Researcher: What is the target, and where does the binder sit?

Modeller: It is a STAS domain-containing protein from Bacillales, and the binder, a nanobody, sits on a largely helical face. Every structure and outcome here is computed, not measured.

Researcher: The target sequence is: MGSFNFNVNSEEKIFDVKVEGSFSEGDAVSFINQYNKHTASFNPTEYIIDLDCTDLKVSDNDVLPMLEQCYKMYKESGFSKVIFKIKQNTILKMQLGRIARSTGLSNYEIIEV

The starting nanobody is: QVQLQESGGGLVQPGGSLRLSCAASGFTFSNFVISWVRQAPGEGREWVSFINGNGSLTYYADSVKGRFTIARDNVKNTLYLLMDSLKSDDTAVYYCAKPGDDENGPEVYYWGQGTQVTVSS

A model of the two together, with the target as the first chain:
């Protein structure tokens, strides 16, 4: 079961996002729906989005297509920077970079912790 | 009062086509990601496709990619699923689903009554 949490830090201009567990399609739909509600309350172009994926389970390739849609969403929102925090995982880091290139997201950083 | 009503199901031969519709009311349709979900007898629910509010983002399960097309009409508050090249494995009750508004809580979905699709030779 996947879960997520959002926090808008207006003083630092950071949109904090934590994702964890195994995301189903229903979890992705709920995530996108809630993302849209939160991002309507501020101007994303003034903000960094910080995605903490350190507790996200990547158990199969079905997650990658949903991540691609989320990348397009981040790009369209226009955040000044997109930060992905992951556990050390060379394969996942390469996959996230590949998705960024295929979606045209250029202002990103992947941090292994 | 959220209401979702599916229609367009029926009996069809393999290789055939159907168009499913979901009439929505009781909420601002264009604000929500809406999904098609199916359930075959004795099986769990399977997400088939979803589409975001303005239609710019779509998702398809691998089992239906290239054969099914999701669309929405935000003027008529209607969700569609165009199903081509139907197979016996597509036999199921098809539901449209709206996510709940609850932030950070357990996911709650609103479901229609479903429409039966049967693919049989």
């Amino acid at each position: 079961m996947g879960s997520f949490n959002f926090n808008v830090n207006s003083e630092e201009k950071i949109f904090d996002v934590k994702v964890e567990g195994s995301f189903s399609e229903g979890d992705a739909v709920s995530f996108i729906n809630q993302y849209n509600k939160h991002t309507a309350s501020f101007n994303p172009t003034e903000y960094i989005i910080d995605l903490d994926c350190t507790d996200l389970k990547v158990s199969d390739n079905d997650v990658l297509p949903m991540l691609e849609q989320c990348y397009k969403m981040y790009k369209e929102s226009g955040f000044s920077k997109v930060i992905f925090k992951i556990k050390q995982n060379t394969i996942l880091k390469m996959q996230l970079g590949r998705i960024a290139r295929s979606t045209g997201l250029s202002n990103y950083e992947i941090i292994e912790v | 009062q959220v209401q979702l009503q599916e229609s367009g199901g029926g009996l069809v031969q393999p290789g055939g086509s159907l168009r499913l519709s979901c009439a929505a009311s009781g909420f601002t349709f264009s604000n929500f990601v809406i999904s098609w979900v199916r359930q075959a007898p004795g099986e769990g629910r399977e997400w088939v496709s979803f589409i975001n509010g303005n239609g710019s983002l779509t998702y398809y399960a691998d089992s239906v990619k290239g054969r099914f097309t999701i669309a929405r009409d935000n003027v008529k508050n209607t969700l569609y699923l165009l199903m081509d090249s139907l197979k016996s494995d597509d036999t199921a009750v098809y539901y449209c689903a709206k996510p709940g508004d609850d932030e950070n809580g357990p996911e709650v979905y609103y479901w229609g009554q479903g429409t039966q699709v049967t693919v049989s030779s």

How do they meet?

Modeller: With each chain numbered sequentially, binder V33, F50 and P99 gather around target V29, I32 and N33. Binder W47, Y59 and Y109 cover the area of target E25 and G26, while binder L57 rests on target K72 and M73. This design is the first incumbent, the best so far, on which a mutant is built.

Researcher: Would Y59R likely compromise the binder's hold?

Modeller: Yes, probably severely. In CDR2, Y59 hydrogen-bonds to target E25 and lies against E25 and M66. With arginine, the binder cannot be placed reliably. Its charge might seem to suit E25, but the aromatic ring apparently matters more.

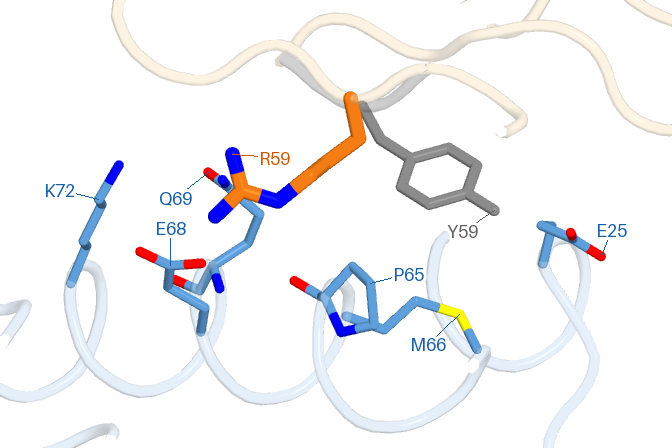
Y59R laid onto the earlier pose near target E25, P65 and M66, with the old side chain gray, the new one orange and target residues blue. Dashes in these pictures mark polar contacts in a single prediction; a bond that most other predictions lack is treated as absent in the text.

Researcher: With E103T, would you call the binder stronger or weaker?

Modeller: Stronger, by prediction, and it becomes the incumbent. In CDR3, E103 only grazes target Q34 and H38, whereas the T103 backbone hydrogen-bonds to H38. Binder N104 also gains contact with target N5 and F6, though binder F32 leaves target N33 and binder P99 leaves target V29. The shorter, uncharged side chain may help the loop settle.

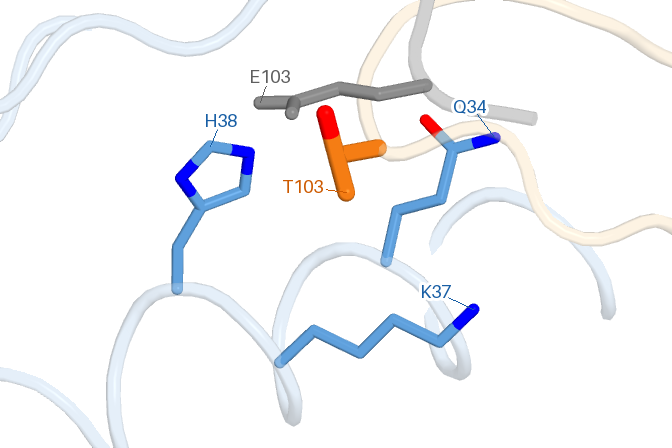
E103T beside target Q34, K37 and H38.

Researcher: Which direction does binding move with G105D?

Modeller: Downward, as modelled. The backbone of G105 in CDR3 hydrogen-bonds to target Q34 and the backbone of target F4. Aspartate makes no lasting contact, and its neighbours lose bonds to target H38 and F6. The loop may need glycine's small size or flexibility here.

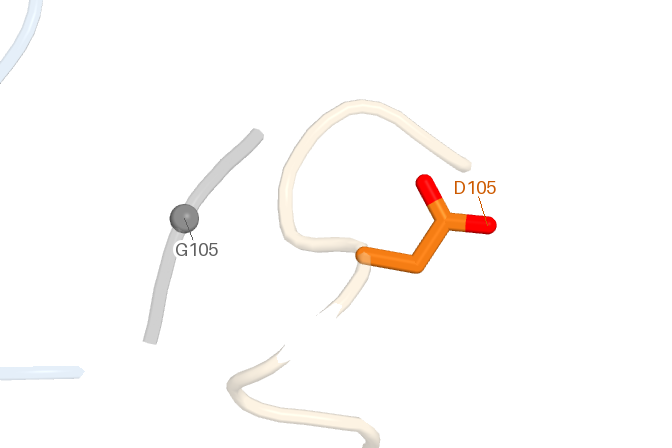
G105D, with the old binder laid onto the new pose and no target residue near enough to draw.

Researcher: How would binding shift with G105T?

Modeller: It would likely weaken. Threonine also gives up glycine's bonds to target F4 and Q34, with the same neighbouring losses. Since it is neutral, the likelier problem is having a side chain at all, rather than charge.

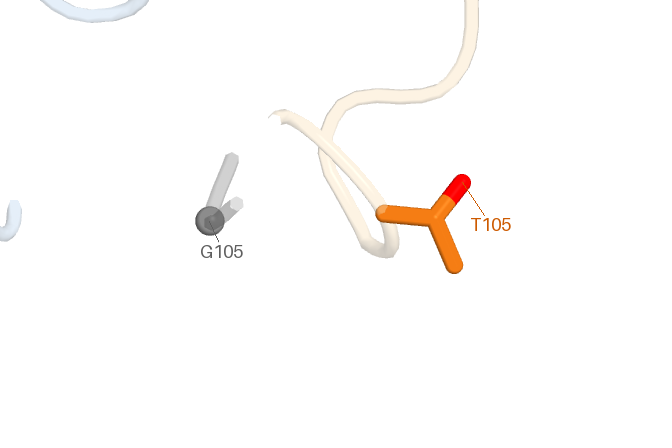
G105T, with the old binder laid onto the new pose and no target residue in range.

Researcher: Would I34M+Y109F compromise the hold?

Modeller: Unlikely; it would probably tighten, and both changes join E103T in the incumbent. In CDR3, F109 keeps tyrosine's contact with target G26 and V29 but drops its hydrogen bonds to G26 and S30, so the hydroxyl seems dispensable. Position 34 in CDR1 has no lasting target contact before or after, though it could act indirectly. Neither change can be credited alone.

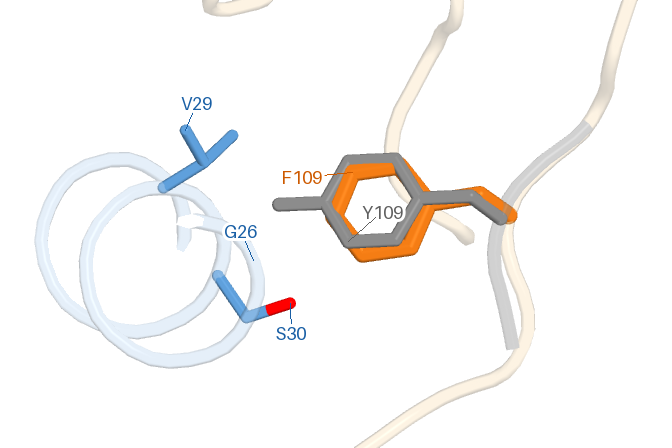
Y109F beside target G26, V29 and S30.

Researcher: Does N104D+F109L make a stronger or weaker binder?

Modeller: Much weaker, by prediction. N104 hydrogen-bonds to target N5, F6 and Q34, and F109 covers target G26 and V29; neither replacement stays in contact. Binder D102 gains a salt bridge to target K37, but the loop's backbone bonds to target K37 and H38 go. Either change could be responsible.

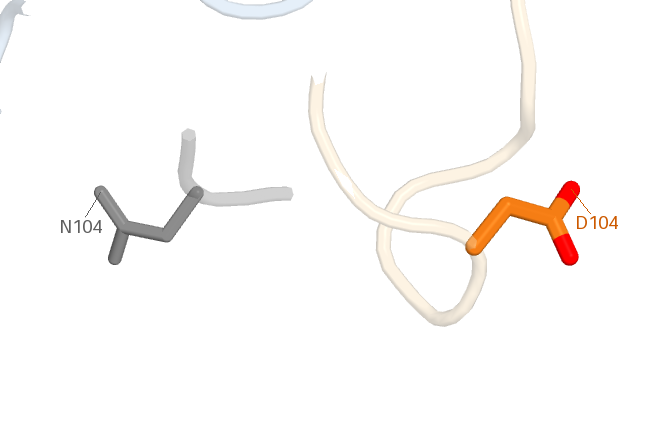
N104D, with the old binder laid onto the new pose and no target residue close enough to show.

Researcher: Which way does binding move with Y59K?

Modeller: Sharply downward, as computed. The incumbent's Y59 rests against target E25, P65 and M66, while the lysine mutant finds no dependable placement. As with arginine, a flexible, positive chain seems a poor substitute for a broad ring.

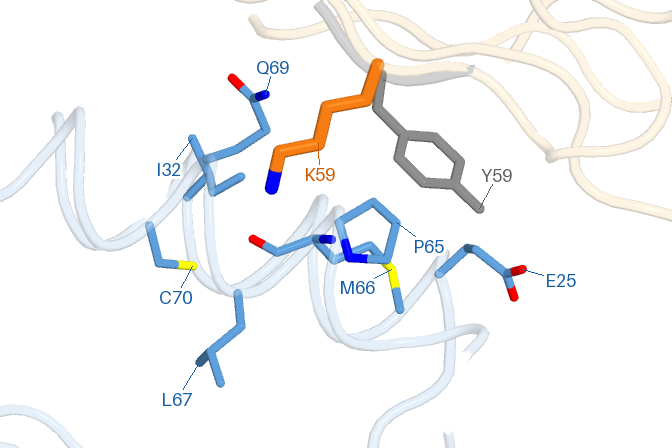
Y59K laid onto the earlier pose near target E25, P65, M66 and Q69.

Researcher: How would binding shift with T103D+E107H?

Modeller: It would probably not shift, so the incumbent stays. Where T103 bonds to target H38 through its backbone, D103 bonds to target Q34 and H38. Also in CDR3, H107 trades glutamate's bond to target S30 for one to the target G2 backbone, and touches target F4. Backbone bonds to target K37 give way to a salt bridge, so gains and losses may cancel.

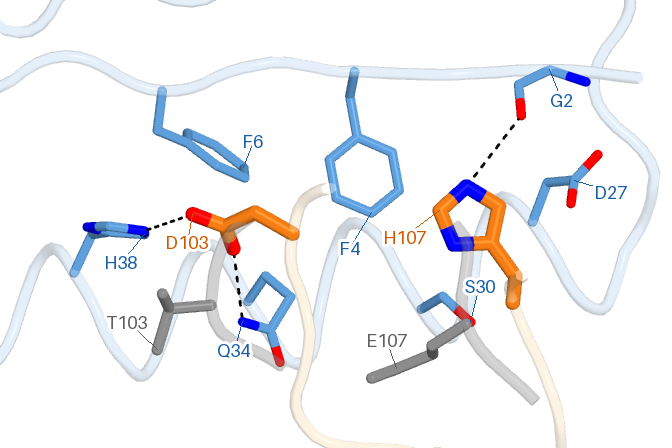
T103D+E107H among target G2, F4, S30, Q34 and H38.

Researcher: Would S56G likely loosen the hold?

Modeller: Unlikely; it probably stays the same, and the change is not kept. S56 in CDR2 merely brushes target E76, and glycine has no persistent contact, so there seems little to lose.

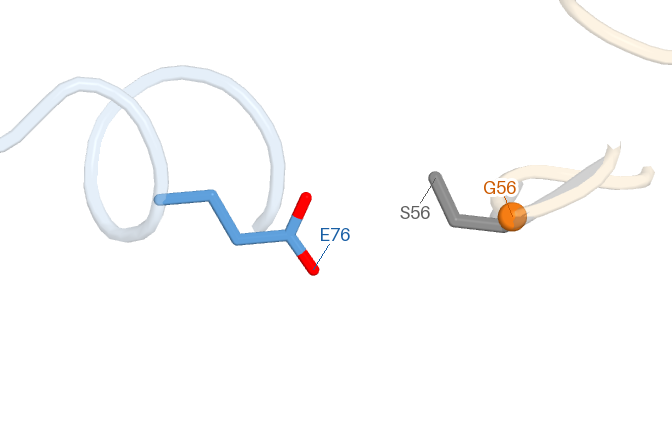
S56G beside target E76.

Researcher: Would you call P106L+F109Y stronger or weaker?

Modeller: Far weaker, in the prediction. In CDR3, P106 sits against target S3, whereas leucine meets target M1. The restored Y109 hydrogen-bonds to target G26 and S30, yet the loop loses backbone bonds to target K37 and H38. Losing proline's rigidity may contribute, but the effects of the two changes cannot be separated.

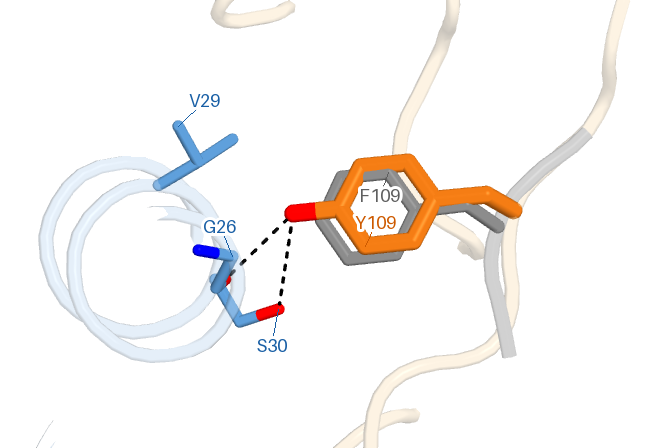
F109Y beside target G26, V29 and S30.

Researcher: Which direction does binding take with S35I+T103G?

Modeller: Steeply downward, as modelled. In CDR1, I35 presses on target V29, which serine hardly reaches. G103 loses threonine's backbone bond to target H38, and bonds from binder V33 to target N33 and binder N104 to target N5 also go. Crowding by isoleucine or a slacker loop could each explain it.

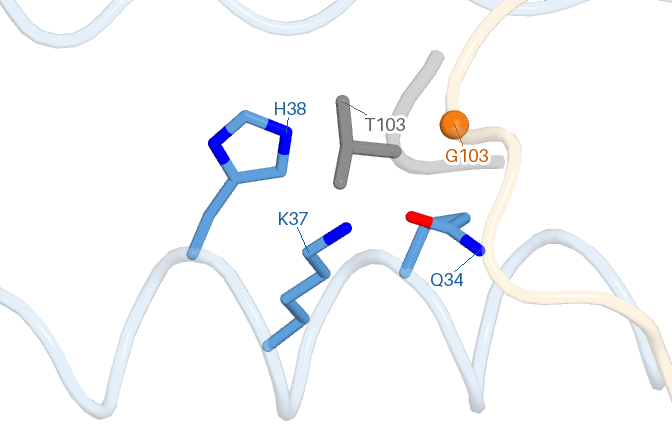
T103G beside target Q34, K37 and H38.

Researcher: How would binding respond to P106W?

Modeller: It would probably hold level, leaving the incumbent in place. Tryptophan leans on target M1 instead of S3. Binder G105 loses its bond to target F4, while binder Y59 gains one to target E25. Proline therefore appears replaceable, even by something bulky.

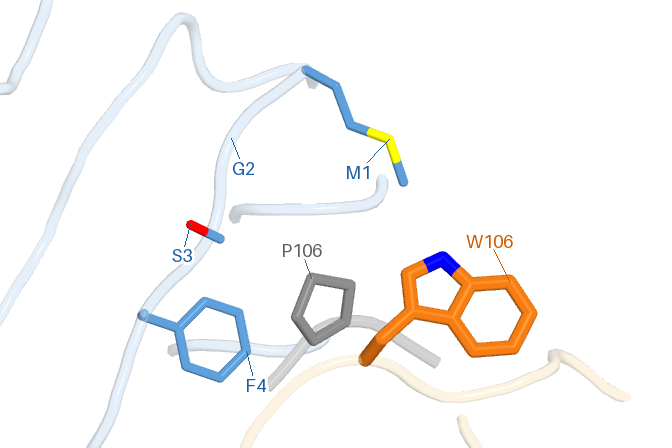
P106W beside target M1, G2, S3 and F4.

Researcher: Would F109S compromise the hold?

Modeller: Yes, it likely would. Serine does not maintain the ring's contact with target G26 and V29, and CDR3 also loses bonds to target F4, N5 and K37. A small polar group presumably cannot cover this nonpolar patch.

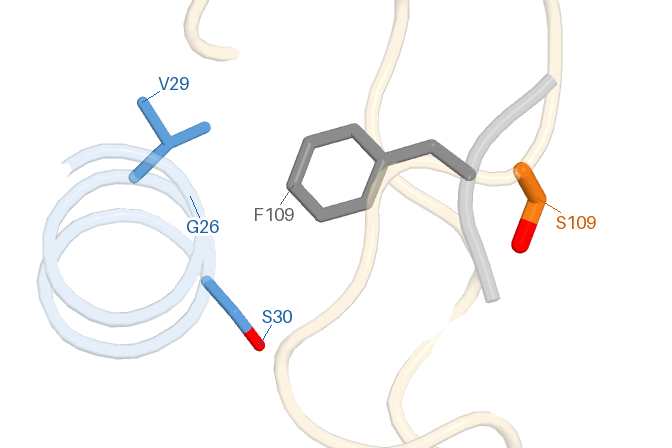
F109S beside target G26, V29 and S30.

Researcher: Is the binder stronger or weaker with N104Y?

Modeller: Weaker, by prediction. Tyrosine lies against target H38, abandoning asparagine's bonds to target N5, F6 and Q34. The next binder residues lose their links to target F4 and S3, suggesting that the ring pulls the loop off the target's N-terminal strand.

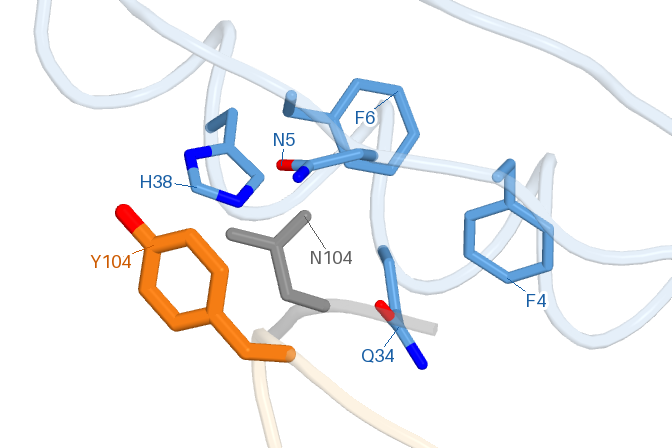
N104Y among target F4, N5, F6, Q34 and H38.

Researcher: Where does binding move with N104D+E107H?

Modeller: Nowhere; it is predicted to stay flat, and neither change is kept. D104 again loses asparagine's contacts, while H107 leaves target S30 to touch target M1 and hydrogen-bond to G2 and D27. These new contacts may offset the loss, though neither change appears on its own.

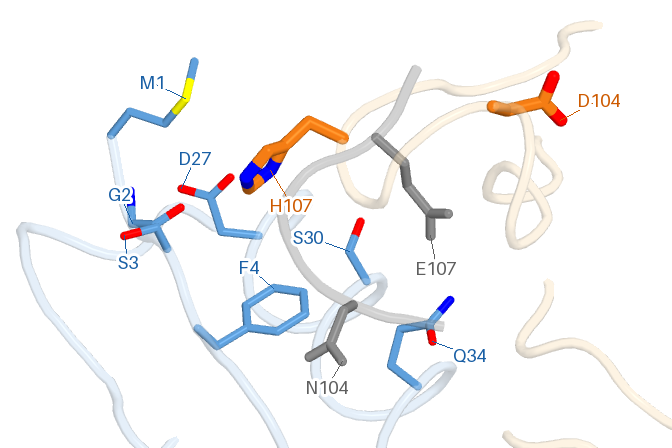
N104D+E107H near target M1, G2, D27, S30 and Q34.

Researcher: How would binding shift with N104F+P106A?

Modeller: It would likely weaken. Phenylalanine lacks asparagine's hydrogen-bonding amide and only skims target N5, while alanine loses proline's contact with target S3. Loop bonds to target F4, K37 and H38 also go. This resembles N104Y, but alanine may share the blame.

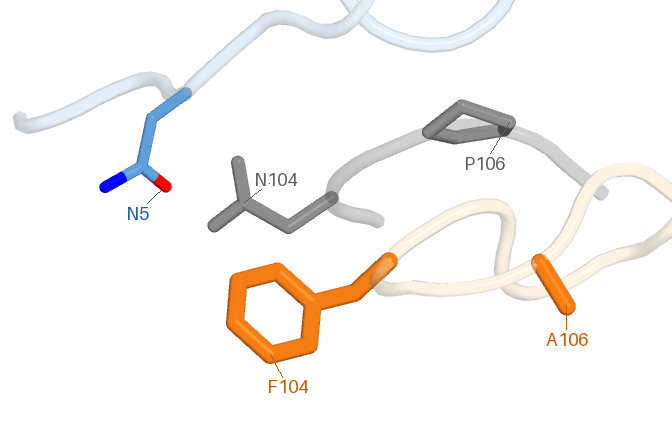
N104F+P106A near target N5, with the old binder laid onto the new pose.

Researcher: Would F109D likely compromise the hold?

Modeller: Yes, probably badly. Aspartate loses the ring's contact with target G26 and V29, and binder N104 loses its bond to target N5. The cost of placing a charge by a nonpolar patch may explain why it fares worse than serine.

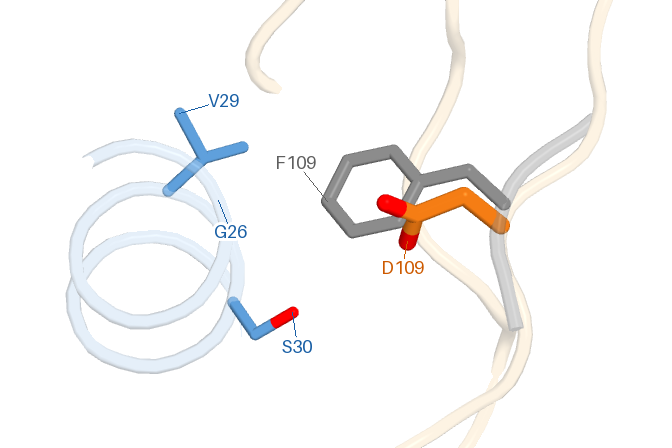
F109D beside target G26, V29 and S30.

Researcher: Which design comes out best overall?

Modeller: The one carrying I34M+E103T+Y109F. It is predicted to bind far better than the start, with moderate confidence in the modelled interface. Its sequence is: QVQLQESGGGLVQPGGSLRLSCAASGFTFSNFVMSWVRQAPGEGREWVSFINGNGSLTYYADSVKGRFTIARDNVKNTLYLLMDSLKSDDTAVYYCAKPGDDTNGPEVFYWGQGTQVTVSS

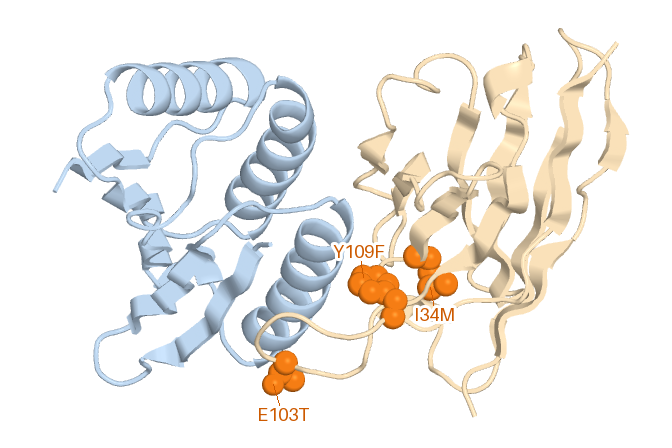
The whole final complex, with the target pale blue, the binder pale orange and the side chains from I34M+E103T+Y109F as orange spheres.

Researcher: What does this target want from a binder?

Modeller: The predictions favor nonpolar cover on its helices and hydrogen bonds along its N-terminal strand. Binder V33, W47, F50 and P99 surround target V29, and binder L57 meets target K72 and M73, though no mutant tests them. Aromatic rings are favored at binder 59, against target E25, P65 and M66, and at binder 109, over target G26 and V29.

In CDR3, they favor threonine at 103, asparagine at 104 and glycine at 105, in a loop that bonds to target F4, N5, F6, Q34, K37 and H38 largely through its backbone. Binder positions 56, 106 and 107 appear more tolerant, although the evidence for 107 comes only from paired changes, and both pairs involving 106 fare worse. The predictions argue against long positive side chains at 59, aromatic rings at 104, replacing glycine at 105, and small polar or acidic residues at 109.